# Fitting an antibody Fv to a helical face of a DUF1659 protein

This site on the DUF1659 domain-containing protein from Bacillaceae poses a problem of mixed chemistry. A helix presents alanine, leucine and phenylalanine among polar glutamines and a serine, while the flanking loops offer charged side chains and backbone groups. A binder has to cover the nonpolar surface while leaving the polar groups with partners, whether its own atoms or water.

Target sequence: MAQTVAAATSLRIYFETGMNEKGDPIYKSKTLSNVKNSATADQLHQAAQAFGSLSEHPVNSVQRNDTFDVIA

Starting Fv: VH: EVQLVESGGGLVQPGGSLRLSCAASGFTSSIYFMHWVRQAPGKGLEWVAYIFVILGLKSYADSVKGRFTISADTSKNTAYLQMNSLRAEDTAVYYCARMEYSSKSGLYLHYWGQGTLVTVSS VL: DIQMTQSPSSLSASVGDRVTITCRASQSIGNHVAWYQQKPGKAPKLLIYSASKLHSGVPSRFSGSRSGTDFTLTISSLQPEDFATYYCQQIDILSLTFGQGTKVEIK

The two are predicted to dock like this:
Amino acid sequence: MAQTVAAATSLRIYFETGMNEKGDPIYKSKTLSNVKNSATADQLHQAAQAFGSLSEHPVNSVQRNDTFDVIA
Amino acid sequence: EVQLVESGGGLVQPGGSLRLSCAASGFTSSIYFMHWVRQAPGKGLEWVAYIFVILGLKSYADSVKGRFTISADTSKNTAYLQMNSLRAEDTAVYYCARMEYSSKSGLYLHYWGQGTLVTVSS
Amino acid sequence: DIQMTQSPSSLSASVGDRVTITCRASQSIGNHVAWYQQKPGKAPKLLIYSASKLHSGVPSRFSGSRSGTDFTLTISSLQPEDFATYYCQQIDILSLTFGQGTKVEIK
């Protein structure tokens, strides 16, 4: 019977960098690799607050991406 | 009171390895970065690496990528810098420094250790 | 990478003089600049954060300002204890960069 094993976790941070000519928000993202697999939603939220303080642009959203190895 | 104490510096031959430690005490914040910053004799400050401890997120200066590894052991309140393939230009005083997040003051290198000397010489 | 070009590399001044040190960032970095003081054999000390905010316990003769990508540290009336090297620093999500430093010598 196959199993999944956590392999990698990354964090993608979206920044609102301006607006287009129609008034819609423009976003840019940064991806941070090699985040602890055990990171919690609270830790990710706290990280977004800290990284927001380093950015000239406000943080719009934060996404967690997980990769799992499928083994037998 | 808060304190950072570096250790592990010394004399090493080129191509050698050394592990630096930075022991922290008296800190209460869980949202922080540990940094290593070095200063060659008579020269300016050069940032080396950080670890964002809550996430295990790491970043390195180009001059040390692939040779140095930063890590932390939160149970011991200690950060480490593993330095491999050392070169003469790595000779410097190595400071550990701590950035704590505060919505009031943001993130800056407020806390510094006393430094530990690494000499890479034949 | 963001470069911080600091000038001058050194200066000599008398007690009571107004001293101005500048850093120019290679790109827009908002207000994410700090200034540090370092005395021989000692670790750096934070003076100014967020370009213009005075760190706790720092004398009010120190001030910081920003104009675009140009950042300035000013000492309004130089004191004997201000004999030191000063560094600007930018911080980015992925890295930090220091200026080259300015050595202030009291004549």

All structures and binding effects described here are computed predictions, not measurements. Residues are numbered sequentially along each chain, without an antibody numbering scheme.

At the start, VH Phe33, Phe52 and Leu57 and VL Ile93 gather around target Phe51. VH Leu55 forms a backbone hydrogen bond with target Lys36, VH Tyr101 lies along the helix, and CDR-L1 reaches target Ser55 and Glu56.

## VH Y101V with VL S28V/H32L

With VH Y101V and VL S28V/H32L, predicted affinity falls. VH Tyr101 spans target Gln49, Ala50 and Ser53, whereas valine reaches only Ala50. The VL replacements remove hydrogen bonds to target Glu56 and the Ser55 backbone. Any of these losses could contribute, and the starting design remains the running best.

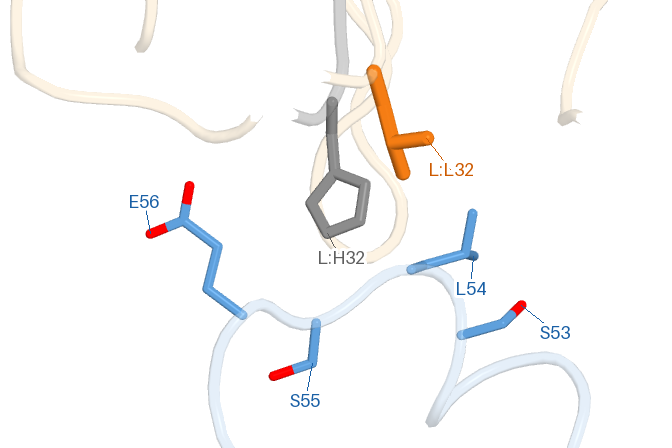
VL H32L is shown beside target Ser53 to Glu56, with the old side chain gray, the new one orange and target residues blue. Each close-up shows one of several predicted models, with close polar atoms joined by dashes; only those that persist from model to model count as bonds in the text.

## VH I54L/L57V

VH I54L/L57V is expected to enhance affinity and becomes the running best. VH Leu54 keeps the contact that isoleucine makes with target Gln43. The shorter VH Val57 stays against target Leu32 and trades Phe51 for Val35. VH Leu55 also gains target Leu44, and VL Ile93 gains target Leu54, suggesting that modest changes in shape let the Fv settle more closely.

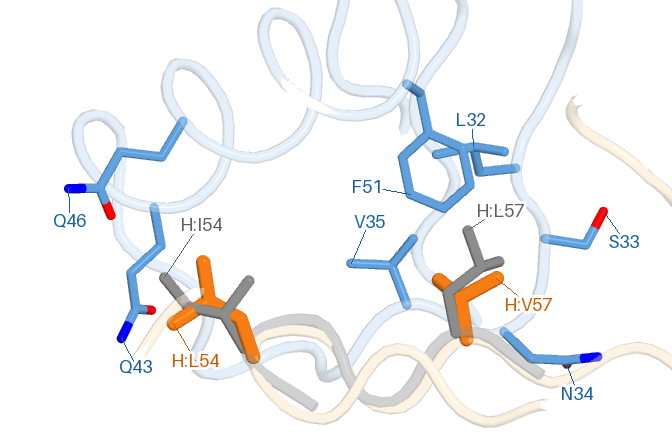
VH I54L/L57V appears with target residues including Leu32, Val35, Gln43 and Phe51.

## VH L54I with VL H32N

Combining VH L54I with VL H32N leaves predicted affinity about level, and neither is kept. Both isomers at VH position 54 meet target Gln43. VL Asn32 hydrogen-bonds to the backbone of target Leu54, perhaps compensating for the bonds that histidine makes to the Ser53 and Ser55 backbone.

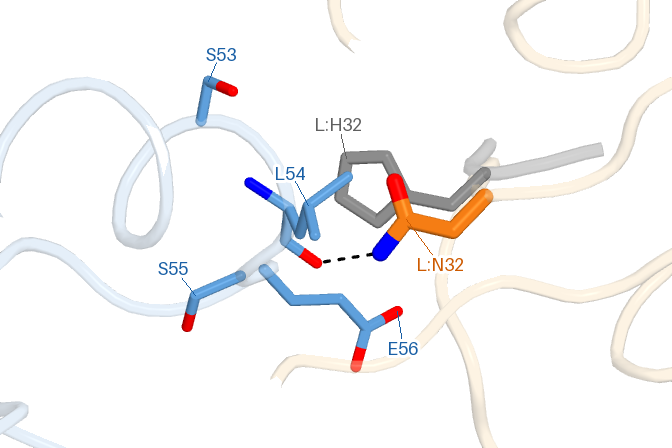
VL H32N is drawn next to target Ser53, Leu54, Ser55 and Glu56.

## VH L55R with VL I29Y/D92S

The candidate carrying VH L55R and VL I29Y/D92S is far inferior by the score and is dropped. In the running best, VH Leu55 nestles among target Val35, Gln43, Leu44 and Ala47. A long, charged arginine probably suits this largely nonpolar niche poorly, but the candidate cannot be placed reliably on the target, and the VL replacements may share responsibility.

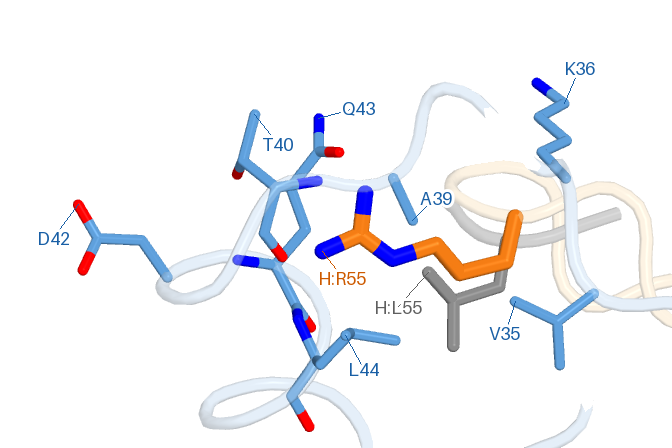
VH L55R is laid onto the earlier design's pose, near target Val35, Lys36, Gln43 and Leu44.

## VL G30S/H32G

Predicted affinity is essentially unchanged by VL G30S/H32G, so the running best stands. Glycine gives up the steady contacts of VL His32, and the hydrogen bonds from VL positions 28 and 30 to target Glu56 disappear. VL Ser30, however, bonds to the backbone of target Leu54 and rests against Ser55, apparently taking over part of the histidine's role.

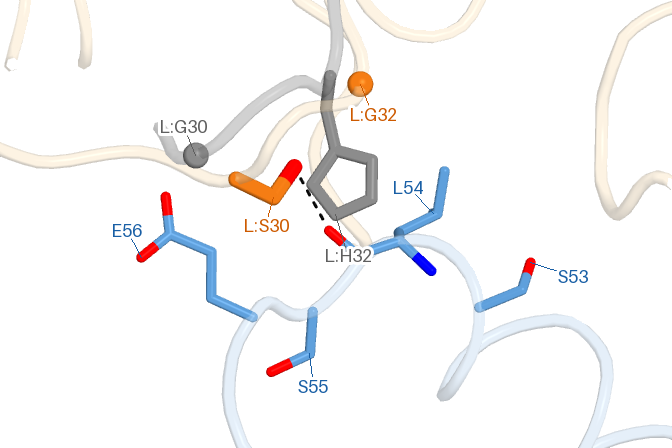
VL G30S/H32G is shown along target Ser53 to Glu56.

## VH G56D with VL H32L/D92S

Predicted affinity rises with VH G56D and VL H32L/D92S, and all three are carried forward. VL Leu32 covers target Leu54 and Ser55 without histidine's hydrogen bonds. VH Asp56 only grazes target Asn34, and VL Ser92, like the aspartate before it, only grazes target Leu54.

Nearby, VL Ile93 exchanges its packing against target Phe51 and Leu54 for a backbone hydrogen bond with the latter, while VL Leu94 comes to cover both. This rearrangement of CDR-L3 may explain the gain, though no single replacement can be credited. H32L also occurs in the inferior first candidate, so a group's outcome is no verdict on each member.

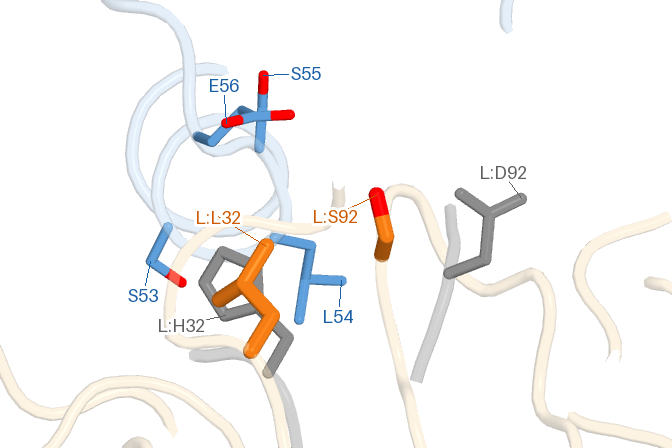
VL H32L/D92S appears beside target Ser53 to Glu56.

## VH I31V/M99A/L109I

VH I31V/M99A/L109I is comparable to the running best by the score and is not adopted. VH Val31 preserves the contact with target Gln46, and VH positions 99 and 109 make no lasting target contact before or after. Other contacts shift, with VL Ile93 replacing VL Leu94 against target Phe51, to little net effect.

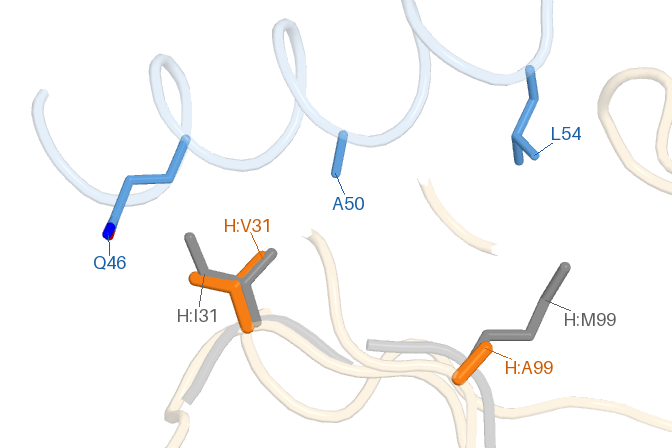
VH I31V/M99A is drawn with target Gln46, Ala50 and Leu54.

## VH F52S/Y101G

VH F52S/Y101G is expected to reduce affinity greatly and is discarded. It removes the VH Phe52 ring from target Ala47, Ala50 and Phe51 and the VH Tyr101 ring from target Gln49, Ala50 and Ser53. No dependable pose emerges. Small alanines leave room for broad side chains to approach a helix, and serine and glycine presumably cannot fill that space.

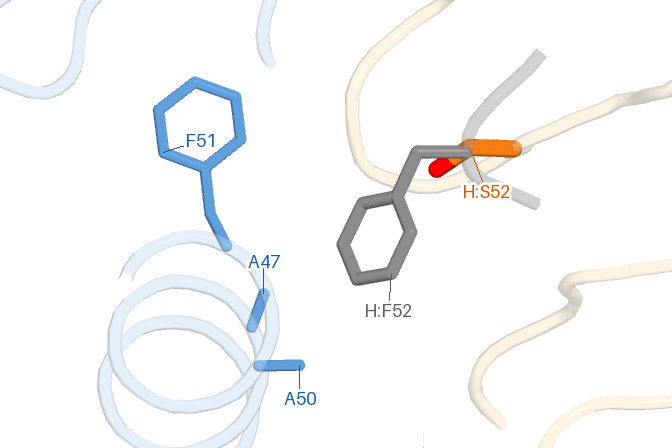
VH F52S is shown with target Ala47, Ala50 and Phe51.

## VH F52Q with VL I29Y

Predicted affinity falls steeply for VH F52Q with VL I29Y, and the running best holds. VH Gln52 still meets target Phe51 but loses Ala47 and Ala50, and neighbouring CDR-H2 residues lose contacts too, including a hydrogen bond to target Lys36. VL position 29 only brushes target Glu56 in either form, making the missing phenyl ring the likelier cause.

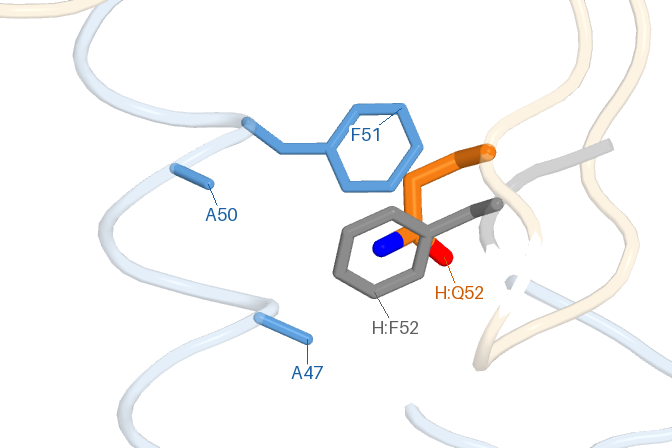
VH F52Q appears against target Ala47, Ala50 and Phe51.

## VH Y101E/L107E with VL L32F

Together, VH Y101E/L107E and VL L32F are far inferior by the score and are set aside. VH Glu101 retains only target Ala50, and VH Glu107 loses leucine's contacts with target Ala50 and Leu54. VL Phe32 extends to target Glu56, but CDR-L3 loses its backbone bond and its Leu94 packing. Carboxylates are costly to remove from water, which plausibly makes them poor partners for this uncharged stretch of helix.

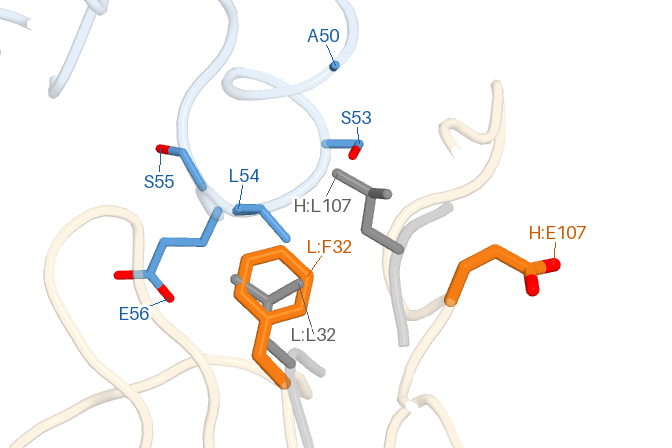
VL L32F and VH L107E are drawn with target Ala50 and Ser53 to Glu56.

## VH F52L/L55D

A large fall in predicted affinity follows VH F52L/L55D, which is not kept. The model gives no trustworthy placement, so only the old contacts offer clues. Aspartate would bring charge to where VH Leu55 meets target Val35, Leu44 and Ala47, and leucine would offer the helix less flat surface than VH Phe52 does.

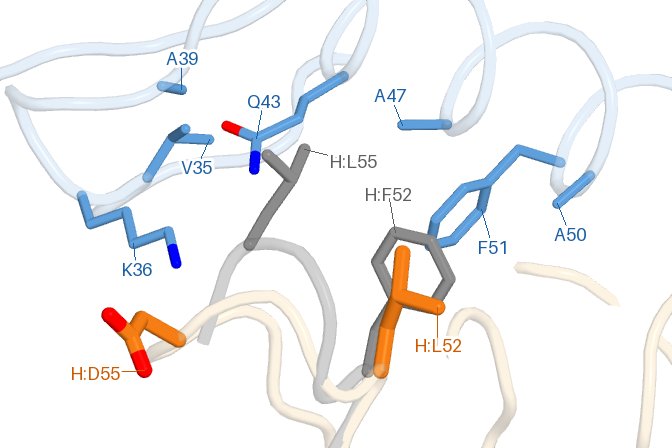
VH F52L/L55D is overlaid on the earlier design's pose, near target Val35, Lys36, Ala47, Ala50 and Phe51.

## VL S28N/I93E/L94V

VL S28N/I93E/L94V is expected to reduce affinity, leaving the running best in place. VL Asn28 loses serine's hydrogen bond to target Glu56. VL Glu93 gives up both the packing against target Lys30 and the backbone bond with target Leu54, with no salt bridge in return. VL Val94 reaches target Phe51 but no longer Leu54. The cost may be spread across all three.

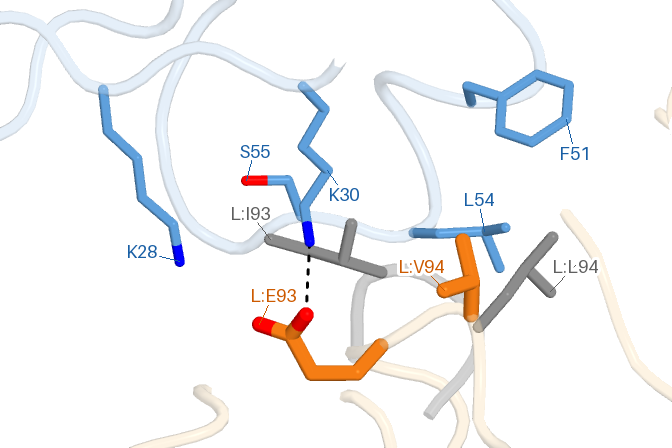
VL I93E/L94V is shown with target Lys28, Lys30, Phe51, Leu54 and Ser55.

## VH L107A with VL I91Q

The pairing of VH L107A with VL I91Q is superior by the score and becomes the running best. VH Leu107 lies against target Ala50 and Leu54, whereas alanine only skims the helix. VL Gln91 keeps isoleucine's contact with target Leu54. Meanwhile, VH Phe33 gains target Ala50 and Leu54, and VH Tyr50 gains target Phe51, although CDR-H2 loses some contacts around target Val35, Lys36 and Gln43. The smaller side chain may let the aromatic rings move in, but its effect cannot be separated from the glutamine's.

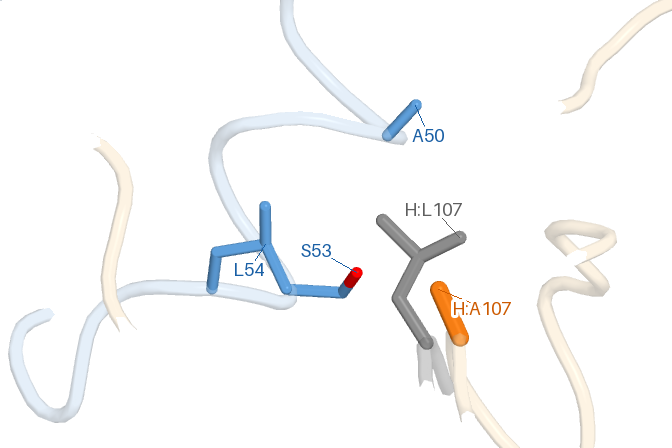
VH L107A appears beside target Ala50, Ser53 and Leu54.

## VH F52D/Y101G with VL S28T

With VH F52D/Y101G and VL S28T, predicted affinity falls sharply, and the candidate is dropped. Its pose is too uncertain to reveal new contacts. The probable cause is the loss of both rings around target Ala50, together with a new charge near Phe51. Whether threonine keeps the bond from VL Ser28 to target Glu56 is unknown.

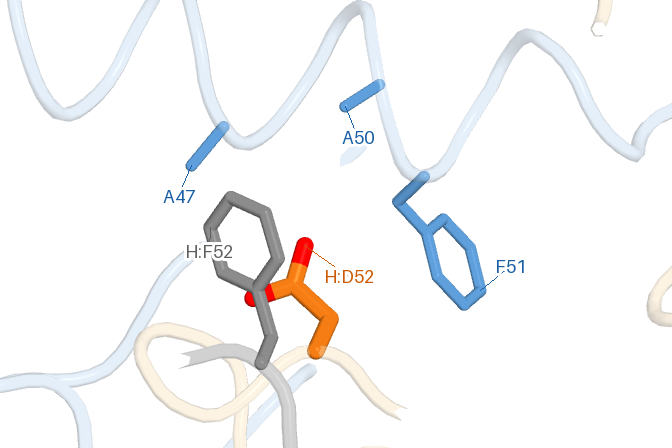
VH F52D is drawn with target Ala47, Ala50 and Phe51.

## VH F33M with VL I29L

By the score, VH F33M with VL I29L is far inferior, so neither is retained. VH Met33 keeps target Phe51 and Leu54 but loses Ala50, and VH Val57 shifts from target Phe51 to Val35. VL position 29 stays at the fringe of target Glu56. Flexible methionine may be a poor substitute for a rigid ring, although these modest contact changes do not fully explain so large a drop.

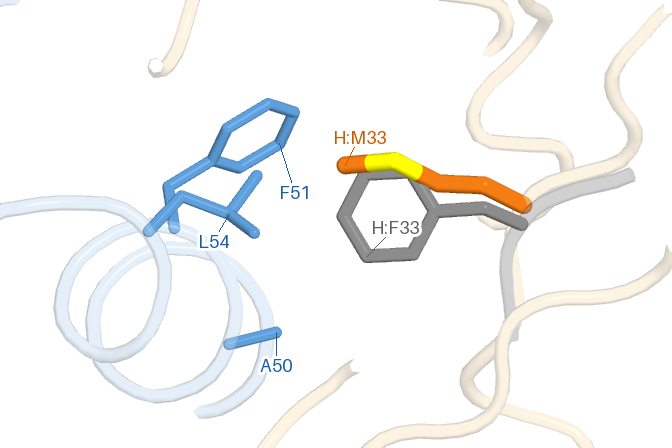
VH F33M is shown against target Ala50, Phe51 and Leu54.

## VH F52W/V53A

VH F52W/V53A is expected to reduce affinity substantially and is not carried forward. VH Trp52 touches target Ala47, Ala50 and Phe51 just as phenylalanine does, and VH Ala53 gains a backbone hydrogen bond to target Lys36. VH Phe33 loses target Leu54, hinting that the larger ring disturbs its neighbours, but the contacts leave the result largely unexplained.

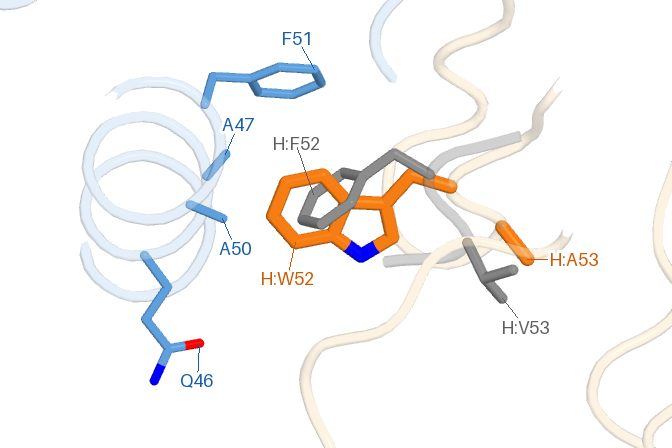
VH F52W/V53A appears with target Gln46, Ala47, Ala50 and Phe51.

## The resulting design

The overall best carries VH I54L/G56D/L57V/L107A and VL H32L/I91Q/D92S. Its predicted affinity is far above that of the start, and its interface is modelled with confidence.

Final Fv: VH: EVQLVESGGGLVQPGGSLRLSCAASGFTSSIYFMHWVRQAPGKGLEWVAYIFVLLDVKSYADSVKGRFTISADTSKNTAYLQMNSLRAEDTAVYYCARMEYSSKSGAYLHYWGQGTLVTVSS VL: DIQMTQSPSSLSASVGDRVTITCRASQSIGNLVAWYQQKPGKAPKLLIYSASKLHSGVPSRFSGSRSGTDFTLTISSLQPEDFATYYCQQQSILSLTFGQGTKVEIK

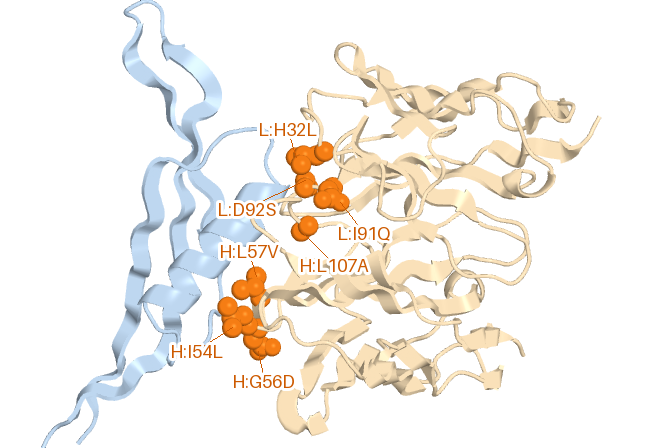
The whole final complex is shown with the target pale blue, the binder pale orange and the side chains that differ from the start as orange spheres.

## What this target wants from a binder

The predictions favor aromatic cover for the helix. VH Phe33 and Phe52 together span target Ala47, Ala50, Phe51 and Leu54, supported by VH Tyr50 and Tyr101. Beside them, the favored CDR-H2 is aliphatic: VH Leu55 sits among target Val35, Leu44 and Ala47 while bonding to the Lys36 backbone, and VH Val57 meets target Leu32 and Phe51. Nonpolar VL Ile93 completes the cover over target Phe15, Lys30, Phe51 and Leu54.

The edges allow more variety. VL Ser28 and Gly30 hydrogen-bond to target Glu56, but several arrangements of CDR-L1 fare similarly, and a small VH Ala107 is favored in combination with VL Gln91.

The predictions argue against charge at VH positions 55, 101 and 107 or VL position 93, and against giving up the rings at VH positions 33 and 101, although each such replacement is tested alongside others. The most consistent warning concerns VH Phe52: every candidate that replaces it, whether with a polar, charged, aliphatic or larger aromatic residue, has much lower predicted affinity.